A cysteine sits among glutamates and leucines on one helix of our target, precorrin-2 dehydrogenase from Eubacteriales. It belongs to a mostly helical site that mixes hydrophobic patches with many charged side chains and takes in a short stretch of strand.

The target sequence: MKKPHFPLFIDLSGKKTVVIGGGAIASRRVDTLLLFCENIEVIAPDVTEELQCLAAGGRIRWVADTYREEYLEGAFLVLAATGCPDCNEEVVRACRAKGILVNAVHRKELCDFYFPAVAVQGSLVAALTASGMNHKMARQAREEVAKVLERLDEGV

The starting binder, a nanobody of 124 residues: QVQLVESGGGLVQAGGSLRLSCAASRYVSLLVIWAWFRRAPGKEREFVAAIKAITGITYYADSVKGRFTISRDHAKNTVSLQMNSLRPEDTAVYYCAILLNINGDLEEEEFHYWGQGTRVTVSA

In silico complex, binder last:
């Protein structure tokens, strides 16, 4: 059995995150990422209304275009989150050739890291994954963990 | 645990305004959704408005859109509901609620923490 992915807490300050795709999955990833970094660029010809609002408010940058390899320039971390598996695989190949960490939303075997369900309370951060196997379970576990973190923070 | 306390309810004439406030007993993560629900006499509790804490993006029930404004003060750990152009059908007990899953549905059953409610009565 292959070893599981090792969990890390990474400082994204000053590092560029690129999201390829602008649908519901991309929006959900950006919601979480905004707690950890401000240098987020979304590459998609069209994006959700929520992403449009974030771009208009300067919270993210939106490049209204289809993916091109040059859009990966300067990226520390990339999310391949289009509705097109072939495009996501192309992004993964380009990222790997450049040594950029990549997650592909449709293919867990293509991911260098799993995008976690995150709970935060004060200085406490917990990150959970079902290793790409069960998103409902990971979401439910995150909700219970959030309650635990709240109780522990009360005791400090 | 987090406790939610609503305030600002009362009696108001139709066409008038009220501002409701909800204070949380402790810091609440930005990875939550704050919402207002209401229960009119003899009816089930219904969604009114919500705000995603991290983004500030708001959602409104059709019946209140354009008249009600939800806002959040992160530093004060509060959420507010500005209610303008009030109508008799807005009469209800208003509840503050928190959803711990930022990507969750805005259905009553998904919310984790609830206040005790504040009464709003709108007279004709």
């Amino acid at each position: 059995m292959k070893k599981p992915h090792f969990p890390l807490f990474i400082d994204l300050s000053g590092k560029k995150t690129v999201v390829i795709g602008g649908g519901a999955i991309a929006s959900r990833r950006v919601d979480t990422l905004l707690l950890f970094c401000e240098n987020i660029e979304v590459i998609a010809p069209d994006v959700t209304e929520e992403l449009q609002c974030l771009a208009a408010g300067g919270r993210i940058r939106w490049v209204a275009d289809t993916y091109r390899e040059e859009y990966l320039e300067g990226a520390f971390l990339v999310l391949a989150a289009t509705g097109c598996p072939d495009c996501n695989e192309e992004v993964v190949r380009a990222c790997r050739a450049k040594g950029i960490l990549v997650n592909a939303v449709h293919r867990k075997e293509l991911c260098d890291f799993y995008f976690p369900a995150v709970a935060v309370q004060g200085s406490l951060v917990a990150a959970l994954t079902a290793s790409g196997m069960n998103h409902k379970m990971a979401r439910q576990a995150r909700e219970e963990v959030a309650k635990v973190l709240e109780r522990l923070d009360e005791g400090v | 645990q987090v406790q939610l306390v609503e305030s600002g309810g009362g009696l108001v004439q139709a066409g008038g305004s009220l501002r409701l406030s909800c204070a949380a007993s402790r810091y609440v993560s930005l990875l939550v959704i704050w919402a207002w629900f209401r229960r009119a006499p003899g009816k089930e509790r219904e969604f009114v408005a919500a705000i995603k804490a991290i983004t500030g993006i708001t959602y409104y029930a059709d019946s209140v859109k354009g008249r009600f404004t939800i806002s959040r003060d992160h530093a004060k750990n509060t959420v507010s509901l500005q209610m303008n152009s009030l109508r008799p059908e807005d009469t209800a007990v208003y509840y503050c609620a928190i959803l711990l899953n930022i990507n969750g549905d805005l259905e009553e059953e998904e919310f984790h923490y609830w206040g005790q409610g504040t009464r709003v009565t709108v007279s004709a």

All structures here are computed, and every verdict on binding comes from a prediction of the interface, not from a measurement. Residues are numbered sequentially along each chain, without an antibody numbering scheme. Each round mutates the current lead, the best design so far, and is judged against it.

What does K52R do in CDR2? The modelled interface deteriorates sharply. The binder's Lys52 lies against the target's Asp31 and forms salt bridges with both Asp31 and Glu50, whereas the arginine variant cannot be placed with confidence. The charge is unchanged, so the broader head of arginine may be what fits poorly between the acids.

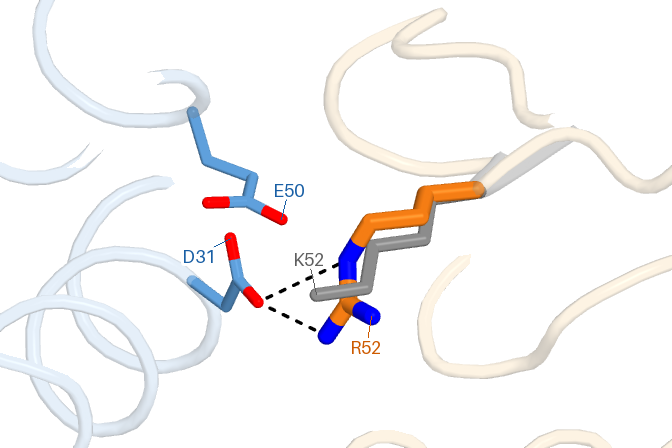
K52R beside target Asp31 and Glu50, with the old side chain in gray, the new one in orange and the target's residues in blue. Throughout, dashed lines are the polar contacts of just the one model drawn; the text goes by what most predictions agree on, which may be fewer bonds.

How about K52H at the same position? Again the modelled interface deteriorates badly, and no reliable pose emerges. Histidine is shorter than lysine and usually neutral, so it probably cannot replace the salt bridges. Lys52 stays.

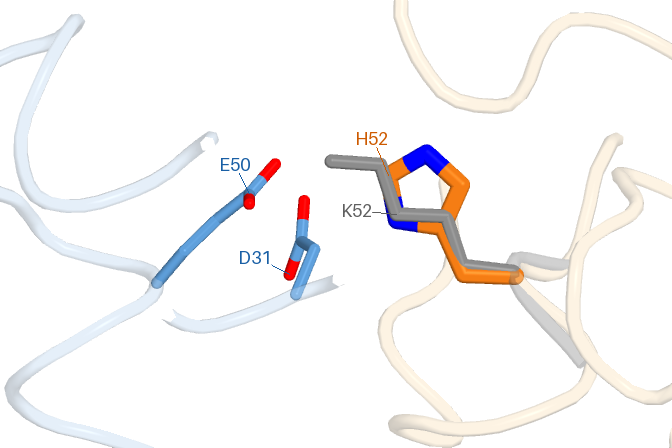
K52H laid onto the earlier design's pose, with target Asp31 and Glu50.

What comes of I57F, further along CDR2? The modelled interface improves. Ile57 rests on the target's Glu50 and Cys53, and phenylalanine keeps both while reaching Glu49, plausibly because a flat ring covers more of the helix. The binder's Ile102 also gains contact with target Asp31. Phe57 is carried forward.

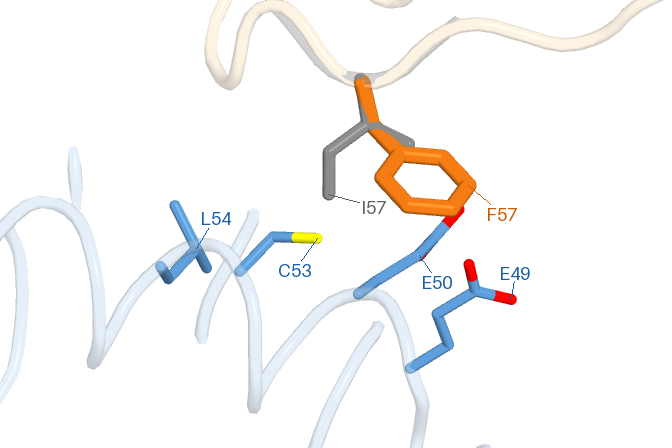
I57F with target Glu49, Glu50, Cys53 and Leu54.

How does T55R fare in the same loop? The modelled interface deteriorates steeply. Thr55 sits against the target's Leu54, but the arginine variant has no dependable pose to inspect. A long, positive side chain may be hard to accommodate so near the target's Arg59.

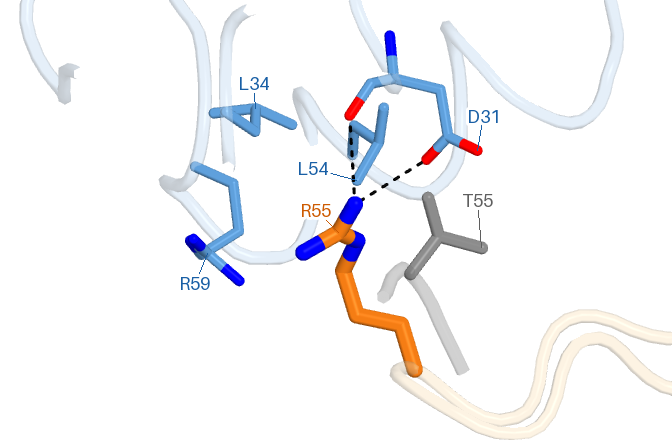
T55R with target Asp31, Leu34, Leu54 and Arg59.

What happens when V28T/I54Y/L100D changes all three CDRs? The result is a large deterioration in the modelled interface. Thr28 grazes target Gln121, where valine had no steady contact. Tyr54 keeps isoleucine's packing on target Leu34 and Leu35, but trades a backbone hydrogen bond to Arg59 for a bond to the Leu34 backbone. Asp100 holds the backbone bond to target Arg142 and loses leucine's contact with Lys147. The binder's Val2 and Tyr113 also stop packing against target Glu150. No single mutation can be blamed.

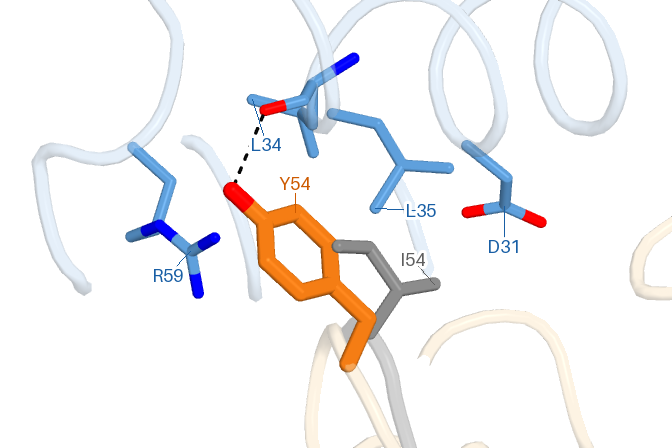
I54Y with target Asp31, Leu34, Leu35 and Arg59.

And I54N on its own? The modelled interface deteriorates. Asparagine bonds to the backbone of target Asp31, but gives up isoleucine's contacts with Leu34, Leu35 and Arg59, while the binder's Lys52 and Ile102 lose their packing on Asp31. A polar amide seems a poor partner for this leucine patch.

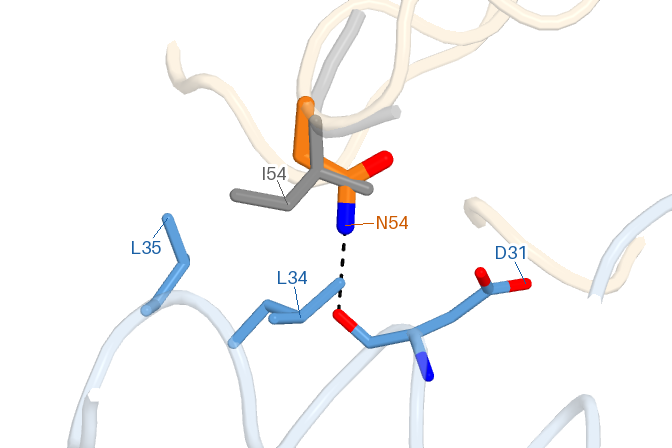
I54N with target Asp31, Leu34 and Leu35.

What does N101D/N103H do in CDR3? This round improves the modelled interface. Asn101 only brushes the target's Arg139, Arg142 and Glu143, while Asp101 forms a salt bridge with Arg139, though it also presses against the like-charged Glu143. His103 keeps asparagine's contact with target Arg28 and adds a hydrogen bond to Asp31. Either could be responsible, and both join the current lead.

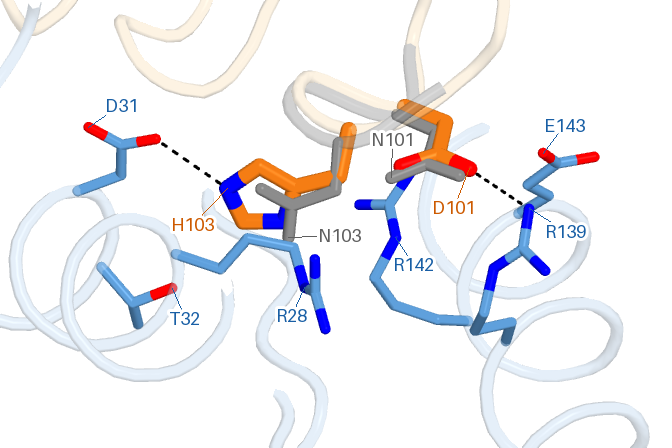
N101D/N103H with target residues including Arg28, Asp31, Arg139 and Glu143.

Where does S29L/L31E in CDR1 take the design? Its modelled interface deteriorates severely. Leu29 touches target Gln121 and Ala146, but cannot make serine's hydrogen bond to the Val120 backbone. Glu31 bonds to that backbone instead and stays on target Leu35, exchanging Val118 for Ala119. The binder also loses Tyr27's backbone bond to Gln121 and Lys52's packing on Asp31. Placing a charge on a hydrophobic patch may be costly, although the two mutations are not tested apart.

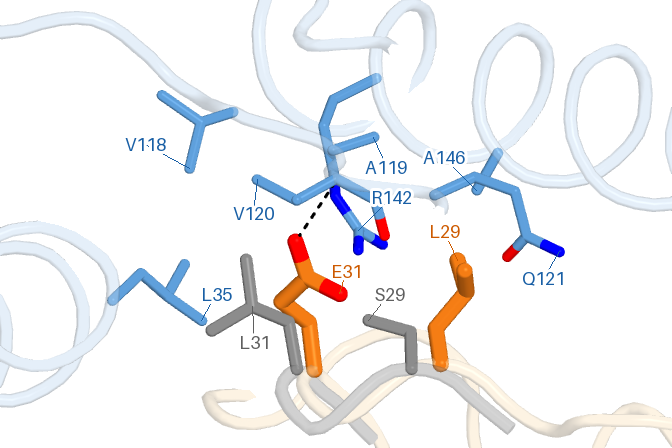
S29L/L31E with target residues including Leu35, Val118, Val120 and Gln121.

What about L100F in CDR3? Here the modelled interface deteriorates. The backbone hydrogen bond to target Arg142 survives, but leucine's packing against Lys147 disappears, as it does with aspartate. Leucine's branched shape may suit this spot better than a rigid ring.

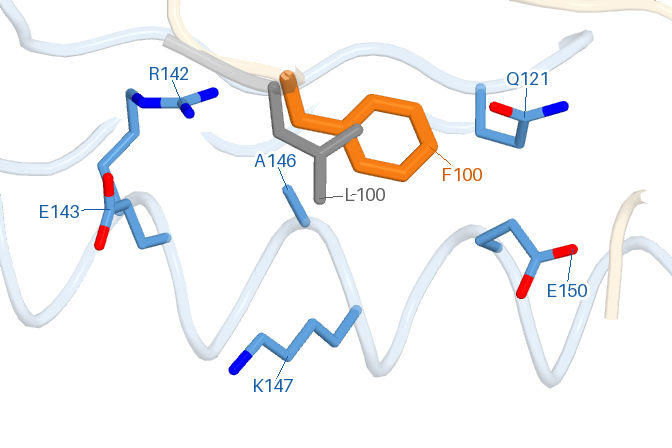
L100F with target residues including Arg142, Glu143 and Lys147.

What if H103N restores the original asparagine? The modelled interface deteriorates with this reversal. Contact with target Arg28 remains, but the hydrogen bond to Asp31 goes, and a bond gained between the binder's His112 and target Glu143 does not compensate. Since Asp101 is still present, histidine evidently makes a contribution of its own.

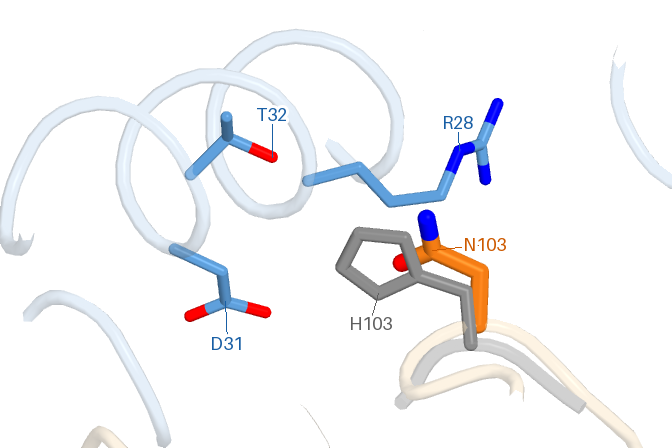
H103N with target Arg28, Asp31 and Thr32.

How does CDR2 take T55S? The modelled interface is essentially unchanged. Without threonine's methyl group, packing on target Leu54 fades to glancing contact with Asp31, Leu54 and Arg59. Taken with the arginine result, this suggests that being small matters more here than that packing. The current lead keeps Thr55.

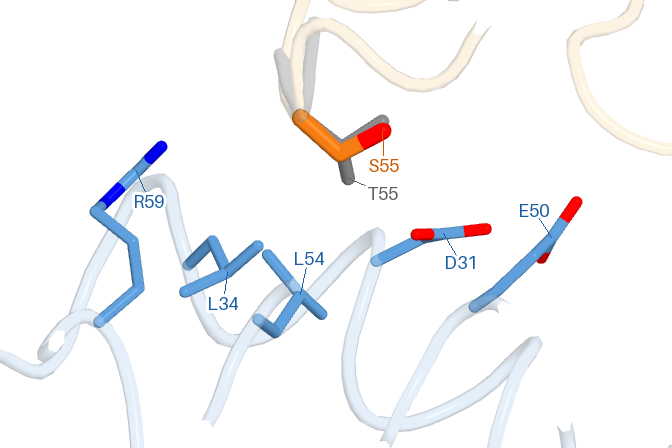
T55S with target residues including Asp31, Leu54 and Arg59.

What follows from S29F/L100Q/H103N, spanning CDR1 and CDR3? The modelled interface deteriorates heavily. Phe29 leans on target Val120 in place of serine's hydrogen bond, Gln100 keeps the backbone bond to target Arg142 but loses Lys147, and Asn103 drops the bond to target Asp31. Among other shifts, the binder's Tyr27 loses its bond to Gln121, and its Glu110 comes near the like-charged target Glu143. H103N is unfavorable alone, but the shares of the other two are unknown.

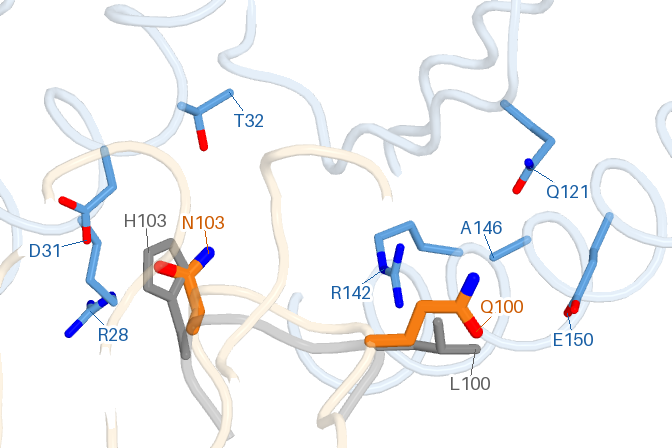
L100Q/H103N with target residues including Arg28, Asp31, Gln121 and Arg142.

What is the effect of Y27Q/I54V/H112N, one mutation in each CDR? The modelled interface improves. Gln27 keeps tyrosine's backbone bond to target Gln121. Val54 holds on to target Leu35 and Arg59 while releasing Leu34. Asn112 hydrogen-bonds to target Glu143, which His112 only skims in the current lead. Elsewhere, the binder's Leu100 gains contact with Glu143, its Asp101 no longer crowds that acid, and its Tyr59 loses a bond to target Glu50. A better arrangement around Glu143 may explain the gain, but the credit belongs to the set, and all three are carried forward.

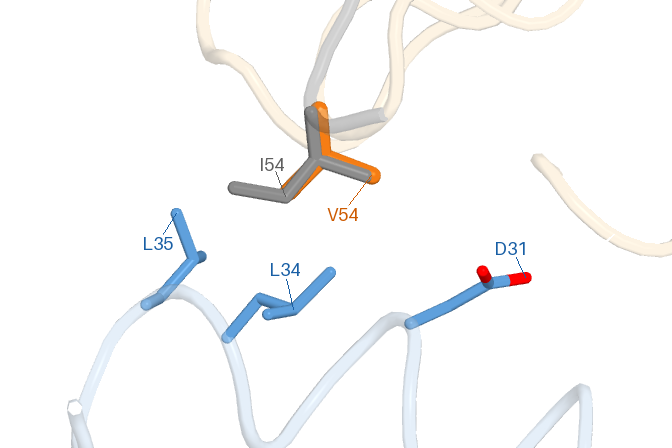
I54V with target Asp31, Leu34 and Leu35.

How does D101I play out in CDR3? It brings a steep deterioration in the modelled interface. The salt bridge to target Arg139 gives way to packing against Arg139 and Glu143. Despite some new contacts in CDR2, the binder's His103 loses its bond to Asp31 and its Leu100 leaves Glu143. A branched, hydrophobic residue among these charges may unsettle the loop.

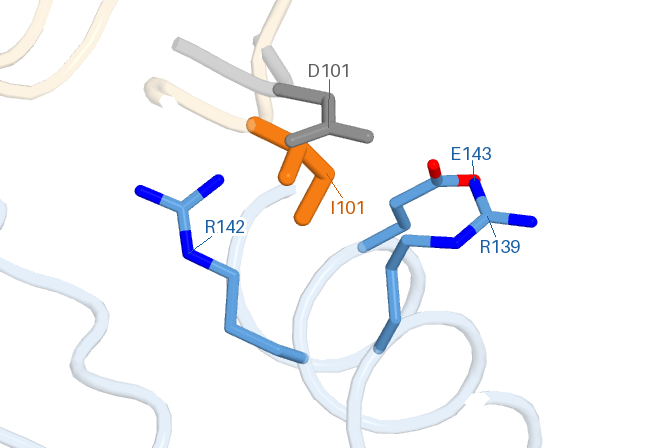
D101I with target Arg139, Arg142 and Glu143.

What does L30R/F57L do across CDR1 and CDR2? With this pair, the modelled interface deteriorates. Arg30 lies against target Leu35, as leucine does. Leu57 keeps target Glu50 and picks up Leu54, but loses the ring's contacts with Glu49 and Cys53. That fits the earlier gain from phenylalanine, though Arg30 may share the blame.

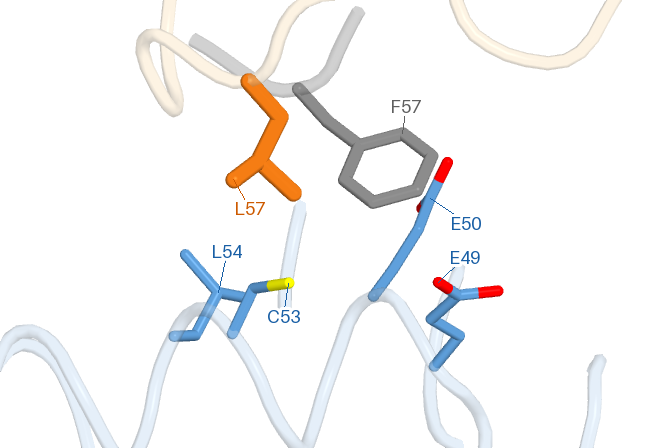
F57L with target Glu49, Glu50, Cys53 and Leu54.

What about Y113I, at the end of CDR3? The modelled interface deteriorates. Tyr113 both rests on target Glu150 and hydrogen-bonds to it, while isoleucine finds no lasting contact. The binder's Val2 and Arg26 pick up interactions with Glu150, apparently without making up for the ring and its hydroxyl.

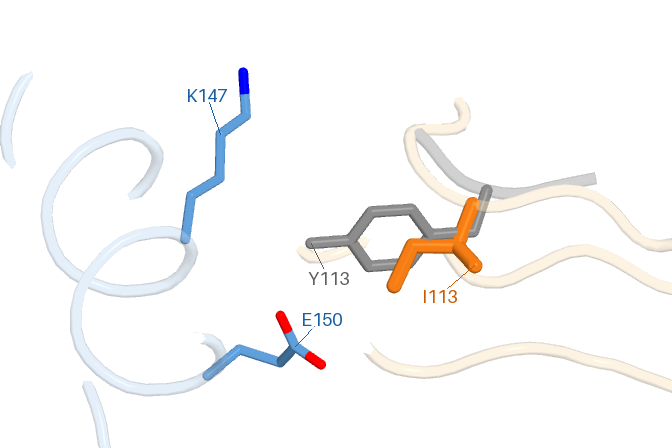
Y113I with target Lys147 and Glu150.

And if D101N returns that CDR3 position to asparagine? The modelled interface holds about level. Asn101 rests against target Arg139 without the salt bridge, so the charge appears dispensable in this setting. Set beside the isoleucine result, this points to a preference for a small, polar side chain. Asp101 stays.

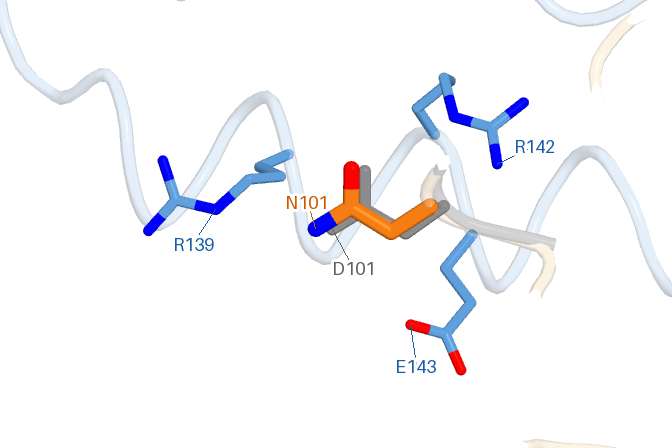
D101N with target Arg139, Arg142 and Glu143.

The best design overall carries Y27Q/I54V/I57F/N101D/N103H/H112N. Its modelled interface is confidently predicted and greatly improved over the start.

Its sequence: QVQLVESGGGLVQAGGSLRLSCAASRQVSLLVIWAWFRRAPGKEREFVAAIKAVTGFTYYADSVKGRFTISRDHAKNTVSLQMNSLRPEDTAVYYCAILLDIHGDLEEEEFNYWGQGTRVTVSA

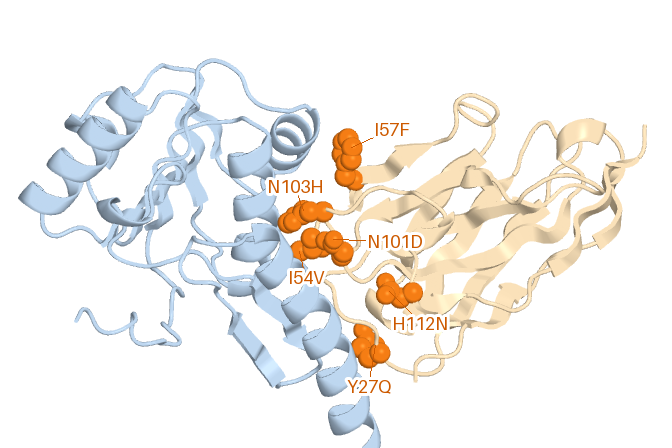
The whole final complex, with the target in pale blue, the binder in pale orange and the side chains that differ from the start as orange spheres.

So what does this target want from a binder? In CDR2, the predictions favor Lys52 between the target's Asp31 and Glu50, and an aromatic Phe57 over its Glu49, Glu50 and Cys53. They also favor an aliphatic valine or isoleucine at binder position 54, facing target Leu35, and a small threonine or serine at 55. In CDR1, the best design retains Ser29 for its bond to the target's Val120 backbone, and Leu30 and Leu31 on the hydrophobic patch, although these positions are only tested in combinations.

In CDR3, the predictions favor Leu100 against target Lys147, aspartate or asparagine at 101 beside target Arg139, His103 reaching target Arg28 and Asp31, and Tyr113 on target Glu150. Asn112 offers target Glu143 a hydrogen bond, though its separate value is untested. The binder changes to avoid are arginine or histidine at 52, asparagine at 54, arginine at 55, phenylalanine at 100, and isoleucine at 101 or 113. On this heavily charged site, predicted binding seems to depend on the size and shape of each side chain as well as its charge.